Fitting a nanobody to the helices of Psb27

How does a binder grip a helical surface where charged glutamates and lysines lie among alanines, leucines and prolines? Covering nonpolar groups is generally favorable, but taking water away from nearby charges has a cost. This is the problem posed by Psb27, a photosystem II assembly factor lipoprotein from Thermosynechococcus vestitus.

Target sequence: CANVPTGLTGNFREDTLALISSLREAIALPENDPNKKAAQAEARKKLNDFFALYRRDDSLRSLSSFMTMQTALNSLAGHYSSYPNRPLPEKLKARLEQEFKQVELALDREAKS

Starting nanobody: QVQLVESGGGMVQPGGSLRLSCAASGFTSNYGVMSWVRRAPGKGPEWVSVINYHGSYISYADSVEGRFTISRDNAKNTLYLQMNSLKPEDTALYYCARLSALYGFGPKYYWGQGTQVTVSS

Structure prediction before any mutation:
């Protein structure tokens, strides 16, 4: 089926890198930046679409990139569920960035296989 | 190389209309937040309007709300600003700006050269 949401390609590597990029933009902007809310809205849309497309894809279960990305996204979702109007704590931002780097490294290893 | 090219500026009478365009090229991802920023003579930059890729979030500066409309055509990688009911205080150099994180680089803003809008009687 042609069920790929606008803004995703259906290619797991490309869509994961695009989501990381959107999340980095949303996380890095200061709270008072005029673009902050637009960046957050885009990242949230892409995250929801990413989950809809990939969360139940059993072919991805064994990929280190997918497992690490799920951990990062669940932490982010957990924060906003518990504290919807609070900025991300600095420790969570640092953890997310480390996890994003690990996802990128895993994607690179998987592309070589 | 990434590039943002604005067009559509010019001279217009108060109450007139103009439509600005910004063509984006060379970006590895077309999903960035885009915005219009203006710099009036003797003043610092003012963020005029912001739109996310999907168009689900749009905002305007108070000074232009109700008169300006931002939009984007993602198939053409082009950003627009429809400016109606123009006032002399809208006179400024208008820049297209794009937030993007290129592969191997952190997120940053990319800017065009600007297009001049002059509103005078």
């Amino acid at each position: 089926c042609a069920n790929v949401p606008t803004g995703l390609t259906g290619n797991f590597r490309e869509d994961t890198l695009a989501l990381i990029s959107s999340l980095r933009e949303a996380i890095a902007l200061p709270e008072n930046d005029p673009n902050k809310k637009a960046a957050q809205a885009e990242a949230r849309k892409k995250l929801n679409d990413f989950f809809a497309l990939y969360r139940r894809d059993d072919s991805l279960r064994s990929l280190s990139s997918f497992m690490t990305m799920q951990t990062a996204l669940n932490s982010l979702a957990g924060h906003y569920s518990s504290y919807p109007n609070r900025p991300l704590p600095e420790k969570l931002k640092a953890r997310l960035e480390q996890e994003f780097k690990q996802v990128e490294l895993a994607l690179d290893r998987e592309a070589k296989s | 190389q990434v590039q943002l090219v604005e067009s559509g500026g010019g001279m217009v009478q108060p109450g007139g209309s103009l439509r600005l365009s910004c063509a984006a090229s060379g970006f590895t991802s077309n999903y960035g937040v885009m915005s219009w920023v203006r710099r009036a003579p003797g003043k610092g930059p003012e963020w005029v309007s912001v739109i996310n890729y999907h168009g689900s979030y749009i905002s305007y500066a108070d000074s232009v709300e109700g008169r300006f409309t931002i939009s984007r055509d993602n198939a053409k990688n082009t950003l627009y600003l429809q400016m109606n009911s123009l006032k002399p205080e809208d006179t400024a150099l208008y820049y297209c700006a794009r937030l993007s994180a290129l592969y191997g680089f952190g997120p940053k803003y990319y800017w065009g050269q600007g297009t001049q809008v002059t509103v005078s009687s």

All structures and outcomes here are computed from models of the interface, not measured. Numbering is sequential along each chain, with no antibody scheme. Each variant is built on the template, the best design so far, and compared with it.

The first variant changes N to D at position 52 in CDR2 and S to K at position 100 in CDR3. N52 rests against target A38 and hydrogen-bonds to E42, while S100 only grazes target E25. Does this pair raise, lower or preserve predicted binding?

Prediction: It lowers it. D52 keeps target A38 but loses E42, and K100 stays peripheral. Repulsion between two carboxylates is a plausible cause, though the changes are not separated.

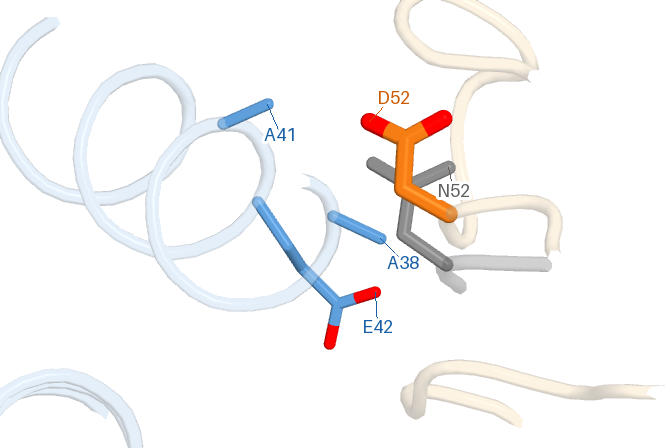
N to D at position 52, with the old side chain gray, the new one orange, and target A38, A41 and E42 blue. In every panel, a dashed line is a polar contact in that particular model; only those that persist from model to model count as bonds in the text.

In CDR3, P107 lies against target E25 and A28. Is a variant with P to N at position 107 a better predicted binder than the template?

Prediction: No, it is a poorer one. N107 touches target L29 instead, and binder Y109 loses its contact with that leucine. A small polar amide may be ill suited to this largely nonpolar patch.

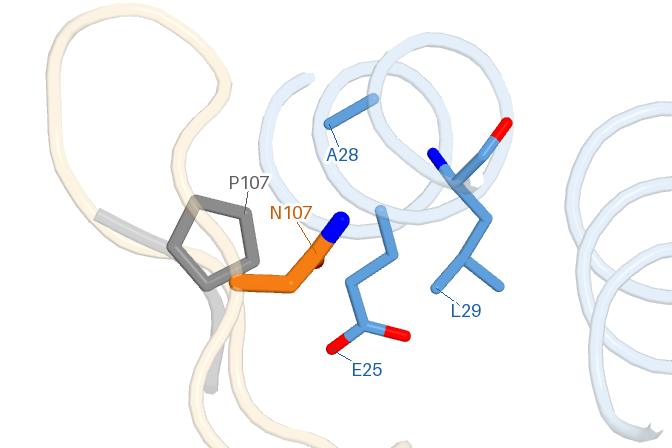
P to N at position 107 near target E25, A28 and L29, with the old binder laid onto the new pose.

Next come H to Y at position 54 and A to E at position 101. In CDR2, H54 hydrogen-bonds to target T6 and E42 and touches K45; in CDR3, A101 meets target S21 and bonds through its backbone to E25. Does the pair leave modelled binding intact?

Prediction: Yes, essentially untouched, so the template stays. Y54 lies against target G7, E42, K45 and K46, and E101 against target R24 and E25. New packing may offset the hydrogen bonds lost at position 54.

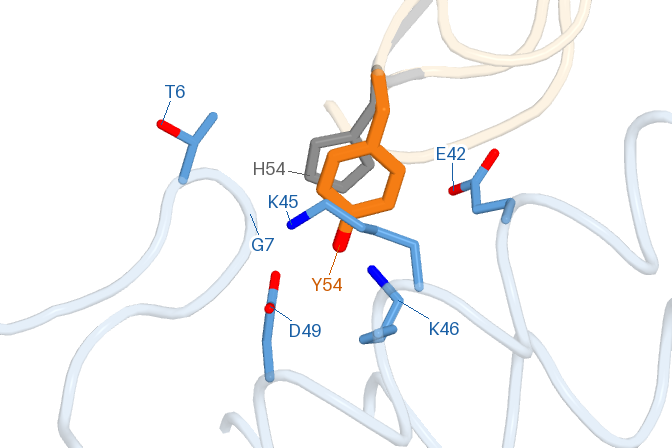
H to Y at position 54, with target T6, G7, E42, K45 and K46.

Consider S to H at position 56 with P to Y at position 107. S56, in CDR2, has no lasting contact, while P107 sits on target E25 and A28. Is binding expected to rise, fall or hold?

Prediction: It rises, and this variant becomes the template. H56 hydrogen-bonds to the backbone of target A41 and touches K45, while Y107 covers target A28, L29 and P30. The added bond, the ring on a nonpolar patch, or both could be responsible.

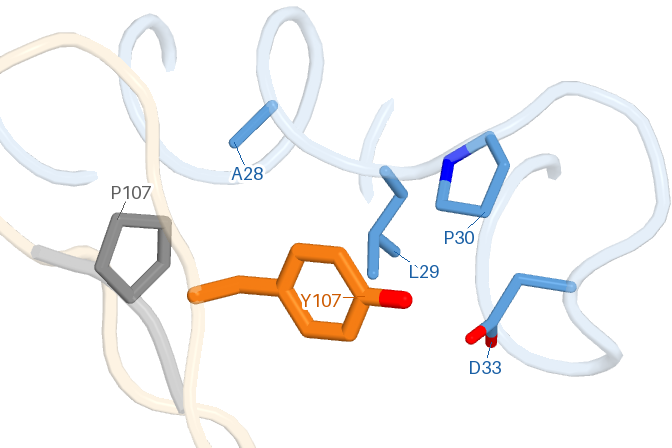
P to Y at position 107 near target A28, L29 and P30, with the old binder laid onto the new pose.

Framework residue V50 touches target N35. Does V to L at position 50 make a better predicted binder?

Prediction: No, the two are on par, and valine stays. L50 reaches target P34 as well as N35, suggesting that there is room for a longer side chain but little reward for it.

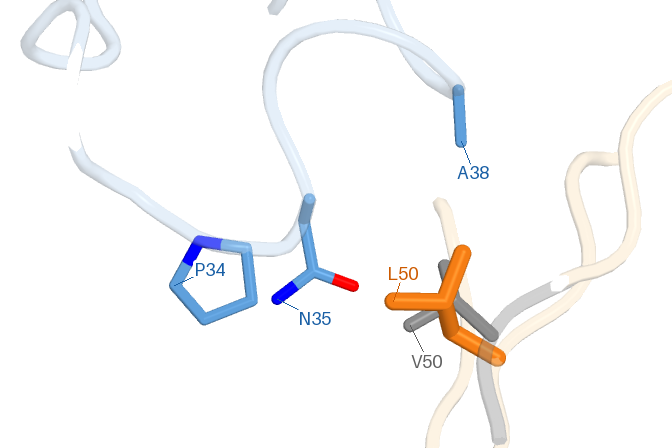
V to L at position 50, with target P34, N35 and A38.

Now take Y to R at position 53 and F to L at position 105. In CDR2, Y53 touches target E42 and bonds to it through its backbone; in CDR3, F105 nestles among target R24, I27, A28, K93, E97 and F100. Does computed binding stay intact?

Prediction: No, it is greatly impaired. R53 preserves the contacts with target E42, but L105 finds no steady partner. This points to the loss of a ring that bridges two helices, although the arginine may contribute.

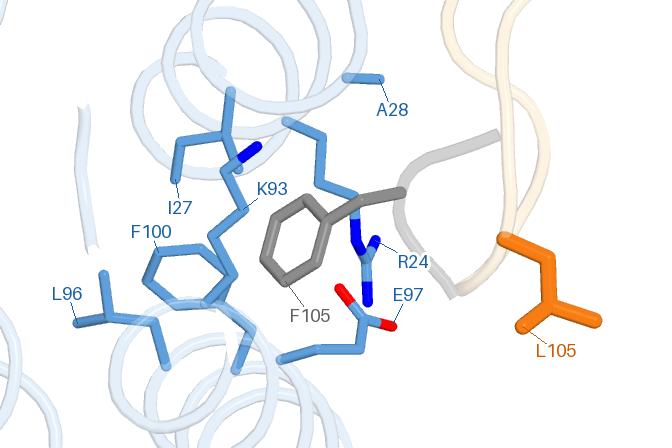
F to L at position 105, with target R24, I27, A28, K93, E97 and F100.

Binder H54 lies against target G7, E42 and K45 and hydrogen-bonds to T6 and E42. Does H to I at position 54 raise, lower or preserve predicted binding?

Prediction: It raises it slightly, and the change is carried forward. I54 keeps the packing and the backbone bond to target E42 but gives up histidine's side-chain bonds. Perhaps those bonds barely repay the cost of removing water from a polar ring.

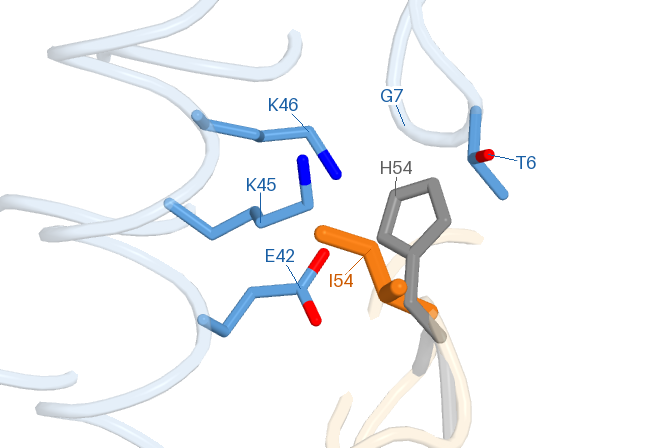
H to I at position 54, with target T6, G7, E42 and K45.

In CDR2, Y57 rests on target K37, A38 and A41. Would you expect Y to D at position 57 to give a better binder?

Prediction: No, a far poorer one. The pose shifts, and D57 forms salt bridges with target K45 and K46 while sitting close to the like charge of E42. Binder V33 loses target N35, A38 and A39. The new ion pairs apparently cannot make up for the lost packing.

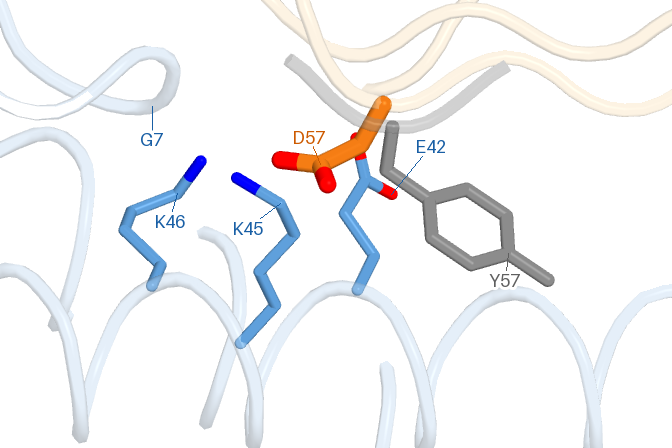
Y to D at position 57 near target E42, K45 and K46, with the old binder laid onto the new pose.

Late in CDR3, Y109 hydrogen-bonds to target D33 and N35. Does Y to I at position 109 leave modelled binding intact?

Prediction: No, it impairs it. I109 only brushes target N35, and binder V50 loses its contact there too. Isoleucine has neither the reach nor the hydroxyl of tyrosine, which probably matters beside these polar residues.

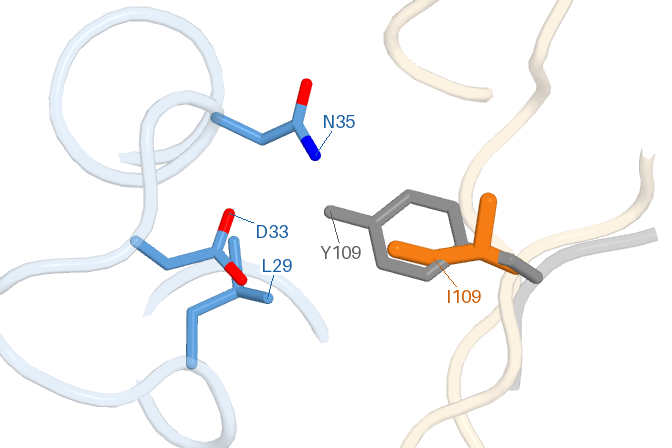
Y to I at position 109, with target L29, D33 and N35.

Two CDR3 changes come together, L to G at position 102 and G to K at position 106. L102 makes only glancing contact with target R24, as G106 does with target A28. Does predicted binding rise, fall or hold?

Prediction: It rises, and both changes join the template. G102 still just skims target R24, K106 has no stable partner, and binder Y109 gains packing against target D33. These contacts do not readily explain the improvement.

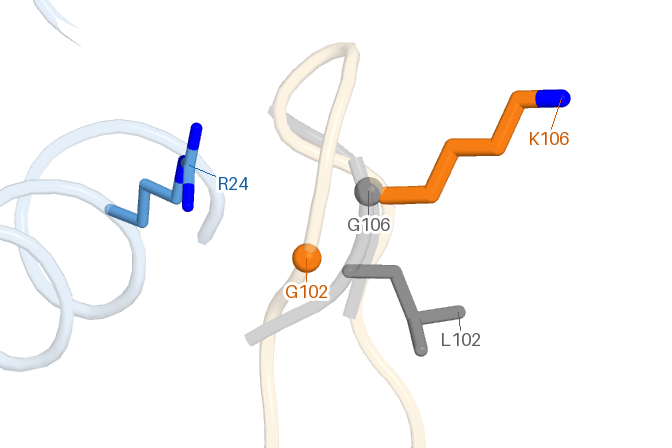
L to G at position 102 and G to K at position 106, with target R24.

The next variant has V to Q at position 50 and G to D at position 102. V50 meets target N35, and G102 hardly reaches target R24. Is this a better predicted binder than the template?

Prediction: No, they are on par, and neither change is kept. Q50 adds contact with target P34, as leucine did, and D102 remains marginal. Both positions seem to tolerate polar side chains.

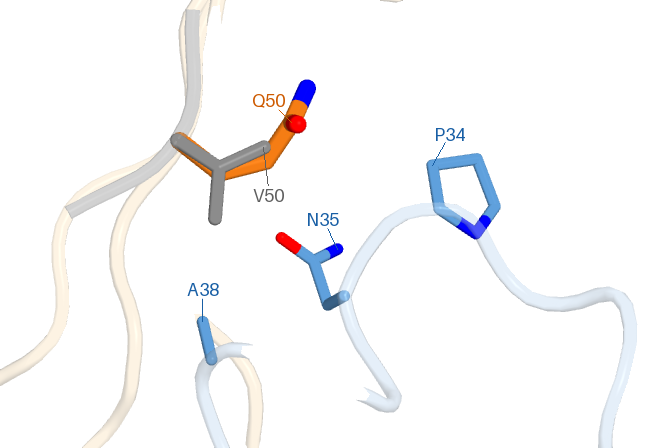
V to Q at position 50, with target P34, N35 and A38.

Now pair N to D at position 52 with H to S at position 56. N52 hydrogen-bonds to target E42, and H56 to the backbone of target A41. Is computed binding left intact?

Prediction: No, it suffers. D52 touches target E42 without the bond, S56 loses hold of the target, and binder I54 parts from E42. Both variants containing D52 fare worse, which fits charge repulsion, but losing the histidine could matter here too.

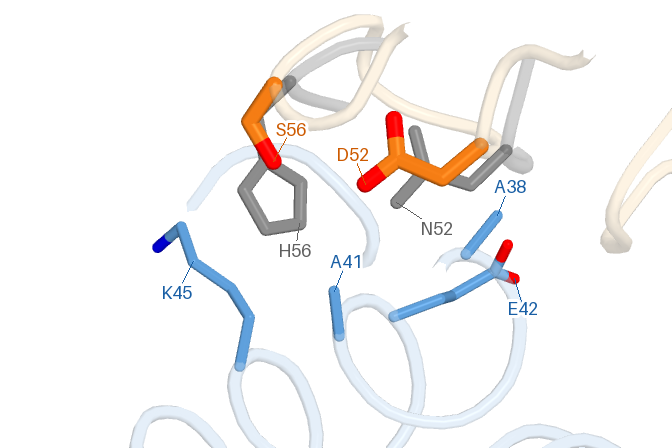
N to D at position 52 and H to S at position 56, with target A38, A41, E42 and K45.

Binder I54 sits against target G7, E42 and K45. Does I to H at position 54, restoring the original residue, raise, lower or preserve predicted binding?

Prediction: It lowers it slightly. H54 regains its side-chain bonds to target E42 and the backbone of T6. This agrees with the earlier swap and suggests that extra hydrogen bonds need not outweigh nonpolar packing.

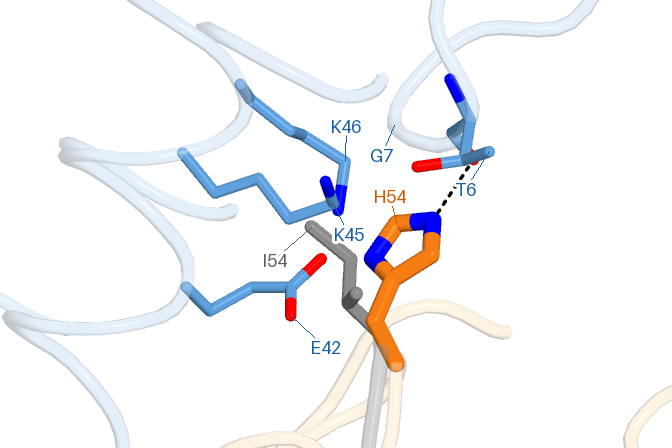
I to H at position 54, with target T6, G7, E42 and K45.

In CDR3, Y103 leans on target E97. Does Y to R at position 103 give a better modelled binder?

Prediction: No, they are level, and tyrosine stays. R103 touches target K101 and forms a salt bridge with E104, but it also approaches the positive charge of target R24. Attraction and repulsion may roughly cancel.

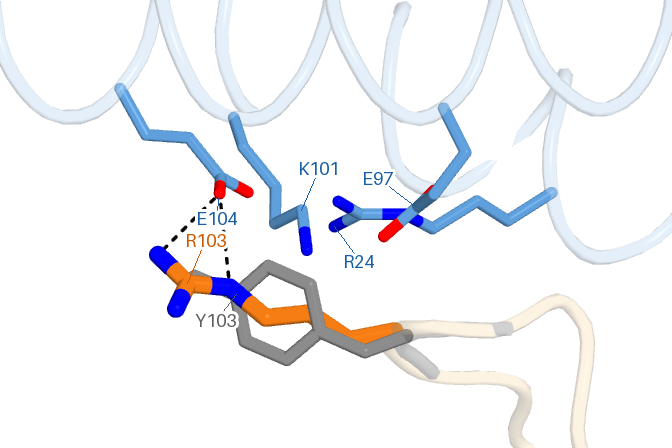
Y to R at position 103, with target R24, E97, K101 and E104.

Also in CDR3, try L to F at position 99 with G to W at position 102. L99 contacts target E25 and L29, while G102 grazes target R24. Does the pair leave predicted binding intact?

Prediction: Yes, essentially unchanged, and the template stands. F99 adds target N35, W102 only skims target R24 and E97, and binder H56 loses its bond to target A41. The extra bulk seems to find little useful surface.

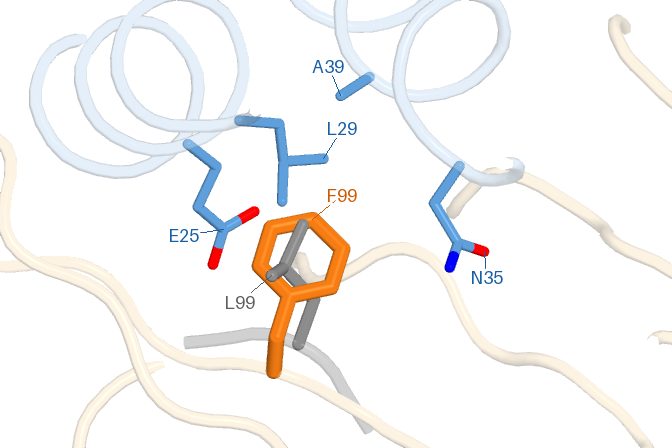
L to F at position 99, with target E25, L29, N35 and A39.

Take I to D at position 54 with Y to R at position 109. I54 lies against target G7, E42 and K45, and Y109 hydrogen-bonds to target D33 and N35. Is binding expected to rise, fall or hold?

Prediction: It falls. D54 forms a salt bridge with target K45 but sits near the negative E42, while R109 pairs with target D33 and loses N35. Salt bridges again seem a poor trade for close packing, though neither change is isolated.

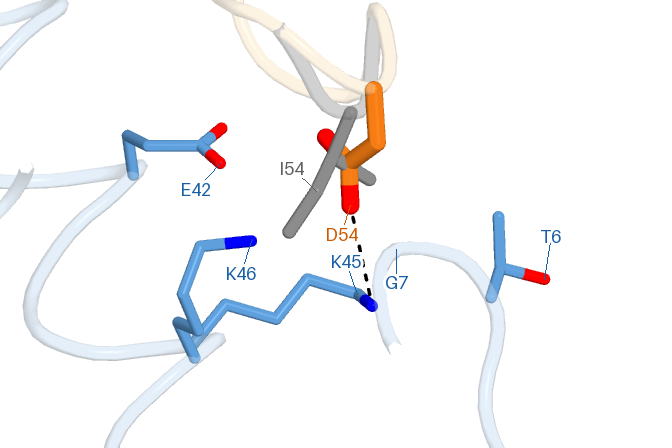
I to D at position 54, with target G7, E42, K45 and K46.

The best design overall carries H to I at position 54, S to H at position 56, L to G at position 102, G to K at position 106 and P to Y at position 107. It is predicted to bind far better than the starting nanobody.

Final sequence: QVQLVESGGGMVQPGGSLRLSCAASGFTSNYGVMSWVRRAPGKGPEWVSVINYIGHYISYADSVEGRFTISRDNAKNTLYLQMNSLKPEDTALYYCARLSAGYGFKYKYYWGQGTQVTVSS

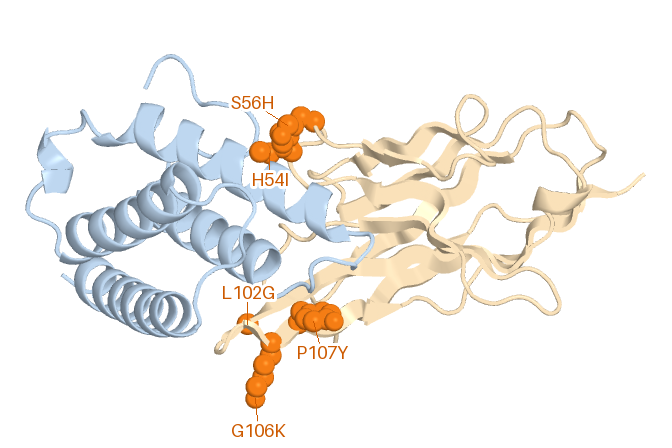
The whole final complex, with the target pale blue, the binder pale orange, and side chains that differ from the start as orange spheres.

The predictions favor a binder that lays aromatic rings on the nonpolar parts of this charged surface: Y57 on target K37, A38 and A41, F105 between the helices bearing target I27 and F100, and Y107 over target A28 to P30. They also favor Y109, which hydrogen-bonds to target D33 and N35. Around target A41 and E42, they prefer a neutral hydrogen-bonding side chain at binder position 52, histidine at 56 and, narrowly, nonpolar isoleucine at 54. The evidence for N52, H56, F105 and Y107 comes from paired changes, as does the unexplained benefit of G102 with K106.

Binder positions 50, 99 and 103 appear more forgiving. What the predictions discourage is placing aspartate near target E42, putting a small polar residue at position 107, and giving up a well-seated ring at 57, 105 or 109, even when the replacement offers a salt bridge.